The target was 3-hydroxylacyl-(acyl carrier protein) dehydratase.

Target sequence: MSMLSADHYLPHESPMVLLDKVLSVTEETALCSVVVSENGVLAPFLNARGALPAWYALELIAQTVGVWSGWHGAQSGEPPQVGMLLGGRALKCSVPEFAAGSELFISVSMVLRDEKLASFEGVICIKQEKDNLQVAKGRLNTYQPDKDELIKLTQGKQE

Starting nanobody, numbered sequentially along the chain: QVQLQESGGGLVQAGGSLRLSCAASGGIDDSYAMAWFRQAPGKAREFAAGIRLLSGLTDYEDSVKGRFTISRDNAKNTMYLQMNSLKPEDTAVYYCAATQLMLIGARISPEYVSYWGKGTQVTVSS

Structure prediction before any mutation:
């Protein structure tokens, strides 16, 4: 099955799409890529050096989980669904920013699934001539509400 | 239950500044995104600025980018909107919003907001 661009598998109104390509999706994994470039999707987020600040790492990982979810939804004819980020932990970055020209590879692997709850481990690597350099990793805990839960959650009590 | 209380609105001359605060109680934690929306007379409520509490990721509507800054105080569960270089077009009721229904990004869609504040009026005179 050919992969569409990352924005296809993500909710289209929000958020900002920070990924270029979907390279693979399996039952428990996804791999995406993006280039740190003034001519690409990251252009609005680059600092004065043309680099992407490293604190964007968690969002890159989260969007790759979003791609995993959207791709599997598409296999059953469902549009991209809104999910919940219950928490993230253990984000570690070895650099303060991702240098201009870098190609980032973001992989996520499901490490726990219990009905609508899932936990993913995410890793960001930069491709180098000889090997890949890991520059960030973290964990995300997610929840996918069903339609009834979505209705209840959007009816929040204001008083 | 989550409650959001805005403060800091008022009357200011064009070119001036205001800082809005949104105090959150009742269980807001880092799993939430929070945002400021605004509603000018006769118009729909529109996203102005948002922040992911876990990562600090922010996003801004184009018309306020560079003039408005969203931030938070981790210790107090309080979100702020620093509004500089105010224009008469910024006149609106500003609403604090929060949701967990947001896996990615910092731009909250209004249909997925779980909790709204009551709003605070900002009036910018020429």
């Amino acid at each position: 099955m050919s992969m569409l661009s990352a924005d296809h598998y993500l909710p289209h109104e929000s958020p900002m799409v920070l990924l270029d390509k979907v390279l693979s999706v399996t039952e428990e994994t996804a791999l995406c890529s993006v280039v740190v470039s003034e001519n690409g999707v990251l252009a609005p987020f680059l600092n004065a050096r043309g680099a992407l600040p490293a604190w964007y790492a968690l969002e890159l990982i989260a969007q790759t989980v979003g791609v995993w979810s959207g791709w599997h939804g598409a296999q059953s004819g469902e549009p991209p669904q809104v999910g919940m980020l219950l928490g993230g932990r253990a984000l570690k970055c070895s650099v303060p920013e991702f240098a201009a020209g870098s190609e980032l590879f973001i992989s996520v692997s499901m490490v726990l699934r219990d009905e609508k709850l899932a936990s993913f481990e995410g890793v960001i690597c930069i491709k180098q001539e000889k090997d890949n350099l890991q520059v960030a990793k973290g964990r995300l805990n997610t929840y996918q509400p069903d339609k009834d839960e979505l209705i209840k959650l959007t009816q929040g009590k204001q008083e | 239950q989550v409650q959001l209380q805005e403060s800091g609105g008022g009357l200011v001359q064009a070119g001036g500044s205001l800082r809005l605060s949104c105090a959150a109680s009742g269980g807001i934690d880092d799993s939430y995104a929070m945002a400021w929306f605004r509603q000018a007379p006769g118009k729909a409520r529109e996203f102005a600025a948002g922040i992911r509490l876990l990562s600090g990721l922010t996003d801004y509507e184009d018309s306020v980018k560079g003039r408005f800054t969203i931030s938070r105080d981790n210790a107090k569960n309080t979100m702020y909107l620093q509004m500089n270089s105010l224009k008469p077009e910024d006149t609106a009721v500003y609403y604090c919003a929060a949701t967990q229904l947001m896996l990615i990004g910092a731009r909250i869609s209004p249909e997925y907001v779980s909790y709204w504040g009551k709003g605070t009026q900002v009036t910018v005179s020429s």

All structures and binding outcomes described here were computed predictions rather than experimental measurements.

## Candidate 1

With Leu54→Tyr in CDR2 and Leu103→Val in CDR3, the predicted outcome was a loss of binding relative to the starting design. Leu54 had rested against target Leu58, Leu85, Gly87 and Gly88, while Leu103 had lain along target Gly83 and Leu85, with a main-chain hydrogen bond to Gly83. The candidate could not be placed reliably, leaving the cause unresolved, and was dropped.

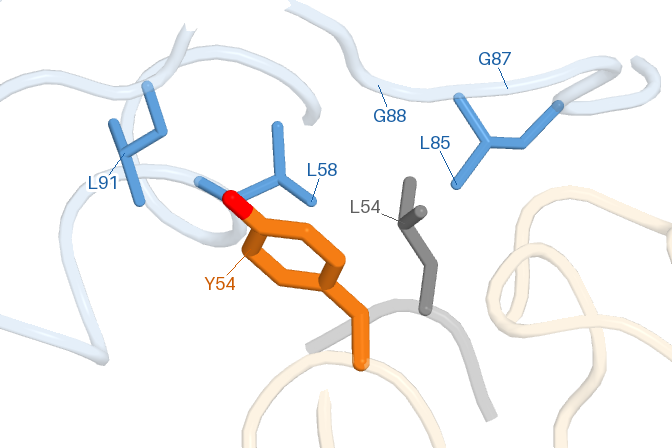
Leu54→Tyr near target Leu58, Leu85, Gly87 and Gly88, with the old side chain gray, the new one orange and target residues blue. Only one of the repeated predictions is pictured each time, with dashes for its possible hydrogen bonds; the discussion ignores those that don't recur across predictions.

## Candidate 2

Under Leu103→Thr and Gly105→Arg, both in CDR3, the interface was predicted to become weaker. The backbone of Gly105 had hydrogen-bonded to target Glu59. Arginine might have paired with that acid, but no dependable pose emerged to show this, or to show how the polar threonine sat beside target Leu85. Neither change was kept.

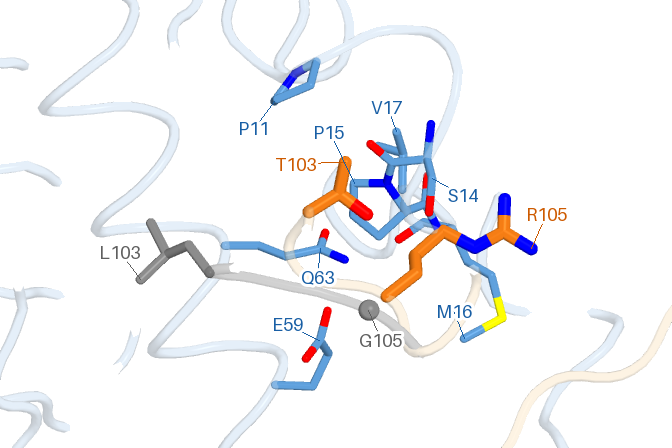
Leu103→Thr and Gly105→Arg, laid onto the earlier design's pose, near target Pro11, Met16, Glu59 and Gln63.

## Candidate 3

Ser55→Ala in CDR2 with Ile104→Val in CDR3 seemed to hurt predicted binding. Ser55 had only grazed target Trp55 and Leu58, whereas Ile104 had nestled against target Leu10, Ala62 and Gln63. The shorter valine may have underfilled that site, although the new binding geometry was uncertain. The starting design was retained.

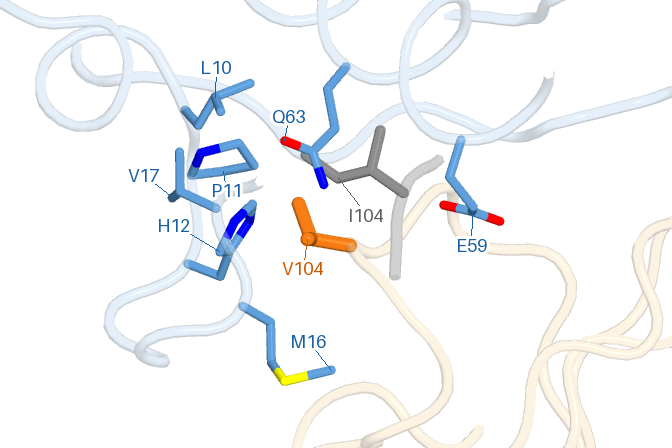
Ile104→Val near target Leu10, Pro11, Val17 and Gln63.

## Candidate 4

In terms of predicted binding, Leu54→Val in CDR2 with Arg107→Lys in CDR3 was a step backward. Arg107 had made no persistent target contact, and lysine preserved its charge. Suspicion therefore fell on valine, which may have been too short to reach target Leu58 and Leu85, but no trustworthy pose supported this inference. The pair was discarded.

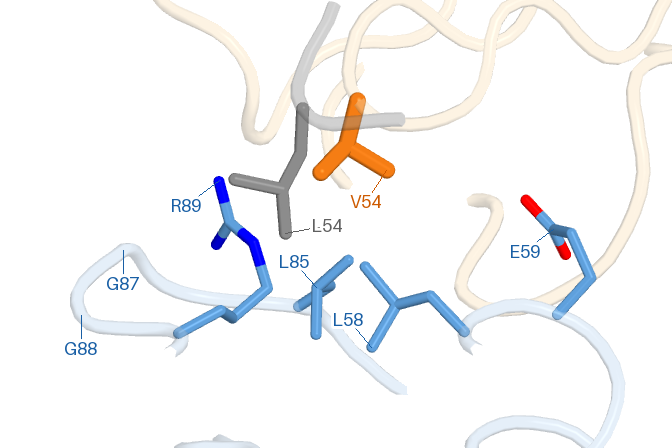
Leu54→Val near target Leu58, Leu85, Gly87 and Gly88.

## Candidate 5

The mutant carrying Ile108→Leu and Tyr112→Arg, both in CDR3, was expected to bind far less avidly than the starting design. Ile108 had lacked a lasting contact, but Tyr112 had covered target Val82. A charged side chain plausibly suited this nonpolar partner less well than a ring, though the complex was not resolved with confidence. Both changes were set aside.

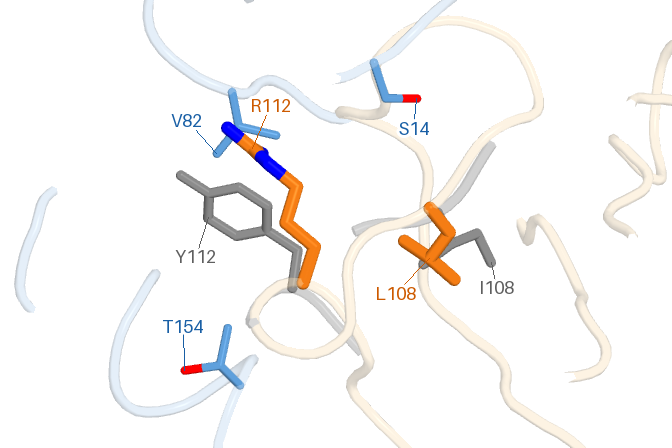
Tyr112→Arg and Ile108→Leu, laid onto the earlier design's pose, with target Ser14, Val82 and Thr154.

## Candidate 6

For Ser31→Leu in CDR1 and Ile108→His in CDR3, the computed outcome was a loss. Ser31 had sat against target Leu86, and Ile108 had no regular partner. Leucine offered a hydrophobic match for Leu86 but may have been too bulky. With no settled pose, this remained conjecture, and the starting design stood.

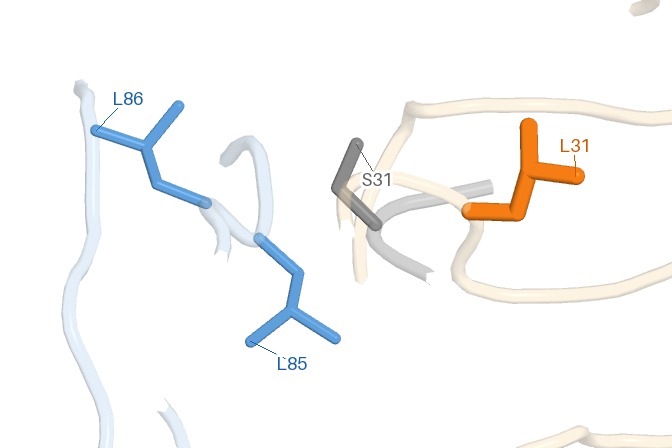
Ser31→Leu beside target Leu85 and Leu86.

## Candidate 7

Under Leu54→Tyr in CDR2, together with Ile104→Phe and Gly105→His in CDR3, the modelled interface became stronger. This candidate became the best design so far.

Tyr54 kept target Leu58 and Leu85, exchanged Gly87 and Gly88 for Glu59 and Ala62, and hydrogen-bonded to Glu59. Phe104 left target Leu10 and Gln63 to lie against Ala62, Gly66 and Leu85, where the small alanine and glycine presumably left room for a ring. His105 gave up the backbone bond to target Glu59 and met Leu10, Val17 and Gln63.

The whole binder shifted. Its Arg52 formed a salt bridge with target Glu59, and its Asp30 backbone bonded to target Arg89, while binder Gln1, Ser31 and Leu57 lost target Lys157, Leu86 and Trp55, respectively. No single change could be credited, but Tyr54, also present in candidate 1, evidently depended on its context.

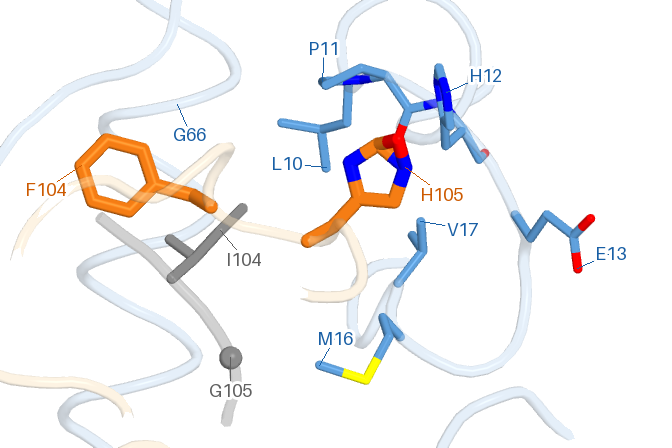
Ile104→Phe and Gly105→His near target Leu10, Pro11, Val17 and Gly66.

## Candidate 8

Gln100→Arg and Ala106→Lys, both in CDR3, seemed to help predicted binding, and both were carried forward. Arg100 lay against target Met84 as glutamine had, perhaps using the nonpolar part of its long side chain. Ala106 had brushed target Pro11 and Met16, and Lys106 similarly skimmed Ser14 and Met16.

Elsewhere, binder Arg52, Tyr54 and Leu103 gained target Met16, Arg89 and Pro80, respectively, while binder Met102 lost Leu85 and Leu103 lost Pro11. Neither new charge found a salt bridge, and the contacts did not clearly explain the gain.

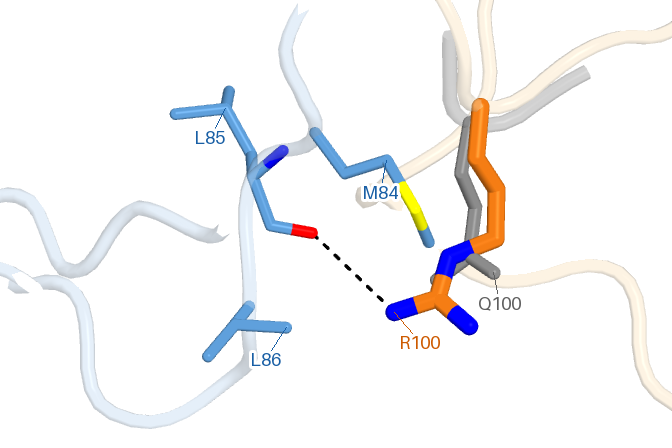
Gln100→Arg beside target Met84, Leu85 and Leu86.

## Candidate 9

Asp30→Phe in CDR1 with Leu103→Phe in CDR3 was a large step backward in predicted binding from the best design so far. Asp30 had bonded through its backbone to target Arg89, and Leu103 had leaned on target Pro80, Gln81 and Val82. A ring may have crowded that loop, or removing an acid near Arg89 may have been costly. No credible pose distinguished these possibilities, and neither change was kept.

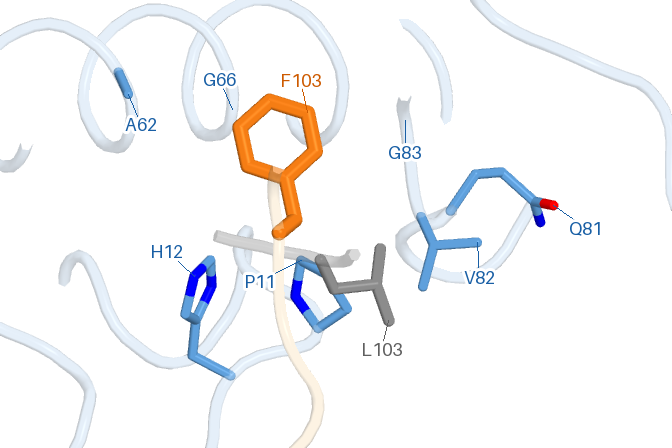
Leu103→Phe near target Pro11, Gln81, Val82 and Gly83.

## Candidate 10

The mutant with Ser31→Glu in CDR1 and Arg107→Ser in CDR3 was predicted to bind much less avidly than the best design so far. Ser31 had by then been hydrogen-bonding to target Arg89 and the backbone of Leu85, while Arg107 had only skirted target Pro15 and Met16. Although glutamate complemented Arg89 in charge, it may have been too long for serine's place. The pose was indeterminate, and the pair was dropped.

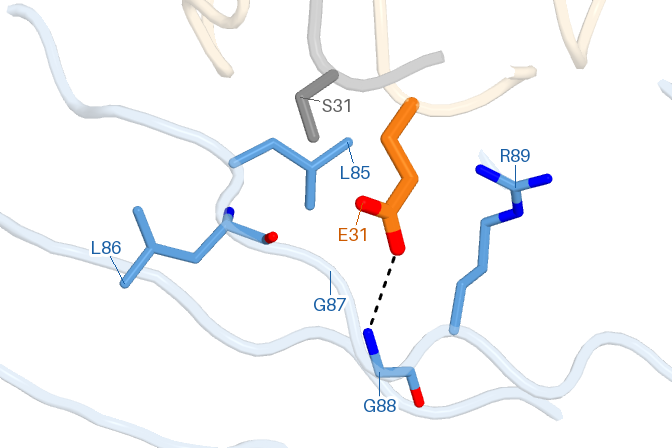
Ser31→Glu beside the target segment from Leu85 to Arg89.

## Candidate 11

For Tyr54→Gln and Ser55→Tyr, both in CDR2, the predicted outcome was a large loss. Both original residues had hydrogen-bonded to target Glu59, and Tyr54 had also contacted target Leu58, Ala62, Leu85 and Arg89. Glutamine probably offered too little nonpolar surface, and tyrosine may not have fitted in place of serine. The candidate lacked a reliable placement and was not retained.

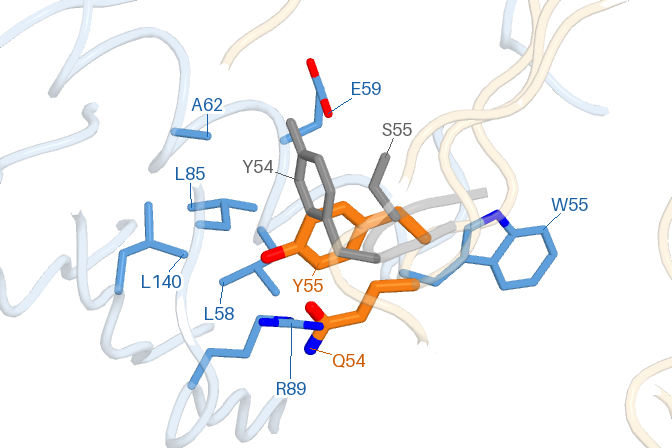
Tyr54→Gln and Ser55→Tyr, laid onto the earlier design's pose, near target Leu58, Glu59, Ala62 and Leu85.

## Candidate 12

Under Met102→Trp and His105→Gly, both in CDR3, the computed interface became weaker. Trp102 preserved methionine's main-chain bond to target Gly83 and added contacts with Ala62, Val65, Met84, Leu85 and Thr142. Gly105 kept the backbone bond to target Ser14 but lost histidine's contact with Leu10.

Binder Phe104 gained target Gly66 and Val82, whereas binder Asp30, Leu101 and Leu103 lost their links to target Arg89, Met84 and Pro80, respectively. The indole may have gained its contacts by displacing its neighbors. The best design so far remained candidate 8.

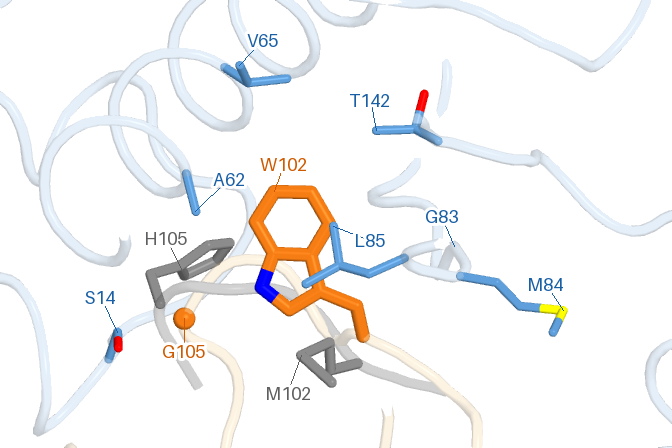
Met102→Trp and His105→Gly with target Ser14, Ala62, Val65, Met84 and Leu85.

## Candidate 13

Leu103→Val with His105→Gly, both in CDR3, seemed to help modelled binding, and this became the best design so far. Val103 kept target Val82 and traded Pro80 and Gln81 for Pro11. Gly105 gave up target Leu10 and the bond to Ser14, only lightly touching Glu13, Met16, Val17 and Gln63. Binder Arg52 lost its salt bridge with target Glu59, and binder Phe104 lost a backbone bond to target Gln63.

These contacts did not account for the gain, although smaller residues may have let the loop seat more easily. Because candidate 12 shared Gly105, the difference lay in having Val103 and Met102 rather than Leu103 and Trp102. Valine had also appeared in candidate 1, so any benefit seemed to depend on the surrounding residues.

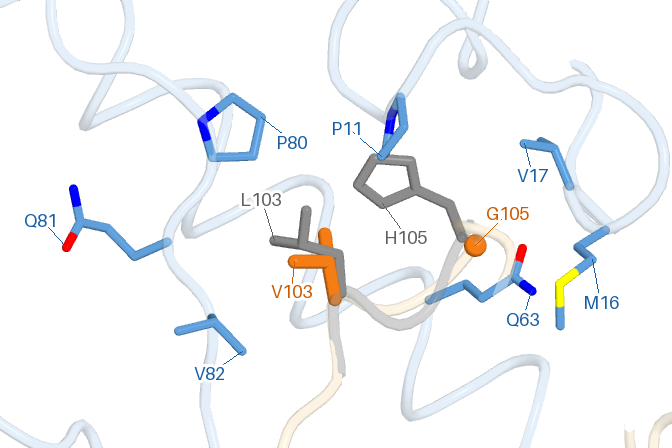
His105→Gly and Leu103→Val near target Pro11, Met16, Gln63 and Val82.

## Candidate 14

In predicted binding, Tyr54→Glu in CDR2 with Arg100→Lys in CDR3 was a long step backward. Tyr54 had lain among target Leu58, Ala62 and Leu85 while bonding to Glu59, and Arg100 had rested on target Met84. Glutamate would have brought a negative charge to a largely nonpolar patch beside another acid. That was the likelier cause, but no firm pose confirmed it. Both changes were discarded.

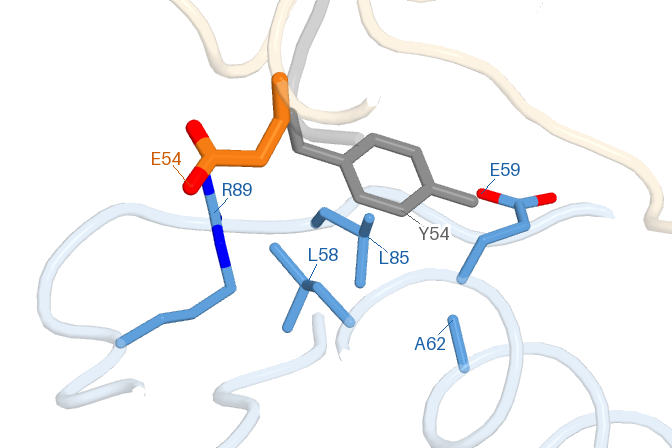
Tyr54→Glu near target Leu58, Glu59, Ala62 and Leu85.

## Candidate 15

The mutant combining Arg100→Gly, Val103→Leu and Tyr112→Phe, all in CDR3, was expected to bind far less avidly than the best design so far. Gly100 made only glancing contact with target Gly83, Met84 and Leu85, where arginine had rested against Met84. Leu103 kept target Val82 but lost Pro11, and Phe112 covered Val82 as tyrosine had.

Binder Arg52 regained its salt bridge with target Glu59, and binder Met102 returned to target Leu85, without rescuing the candidate. Lost packing and added flexibility at position 100 were plausible causes, though not isolated. None of the changes was kept.

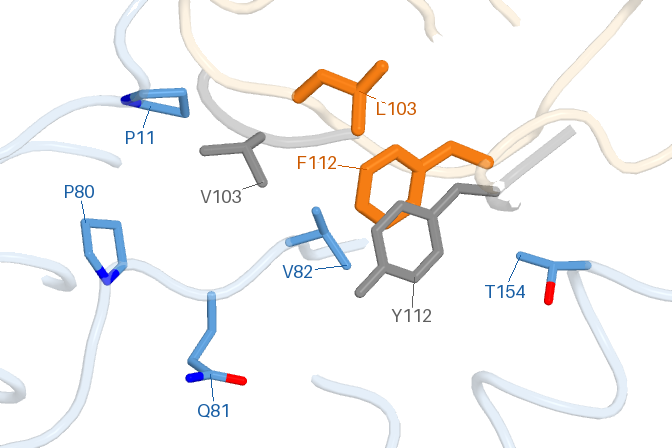
Val103→Leu and Tyr112→Phe near target Pro11, Val82 and Thr154.

## Final design and target preferences

Candidate 13 was the best overall, with a confidently modelled interface and far better predicted binding than the starting design. It carried Leu54→Tyr, Gln100→Arg, Leu103→Val, Ile104→Phe and Ala106→Lys, with position 105 back to glycine.

Final sequence: QVQLQESGGGLVQAGGSLRLSCAASGGIDDSYAMAWFRQAPGKAREFAAGIRLYSGLTDYEDSVKGRFTISRDNAKNTMYLQMNSLKPEDTAVYYCAATRLMVFGKRISPEYVSYWGKGTQVTVSS

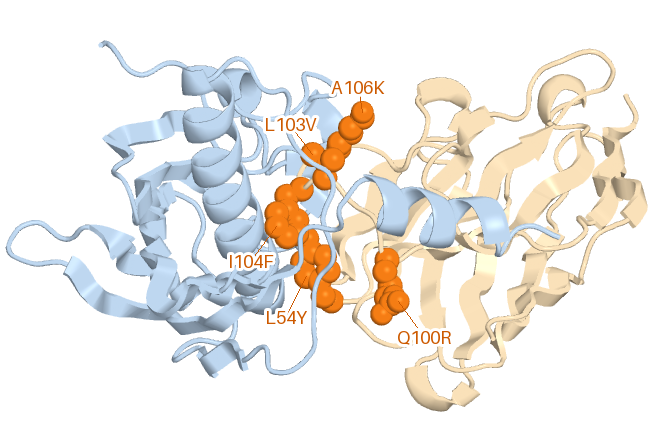
The whole final complex, with the target pale blue, the binder pale orange and side chains that differ from the start as orange spheres.

The predictions favored a largely hydrophobic interface, with binder residues Tyr54 and Phe104 setting aromatic rings against target Ala62 and Leu85. Tyr54 and the small Ser55 supplied hydroxyls to target Glu59, while binder Leu57 covered target Met16, Leu18, Phe45 and Tyr56. In CDR3, the long Arg100 and nonpolar Leu101 rested on target Met84, Met102 bonded through its main chain to target Gly83, and the compact Val103 and aromatic Tyr112 met target Val82. Binder Ser31 and Ser114 bonded to the target backbone at Leu85 and Leu153, respectively.

Since changes were always made in combination, the cautions were tentative. The predictions disfavored candidates with shorter or nonaromatic polar side chains at binder position 54, larger residues at 31 or 55, rings at 30, 102 or 103, glycine at 100, or arginine at 112. They appeared to favor a close fit over added bulk, and did not require the salt bridge to target Glu59.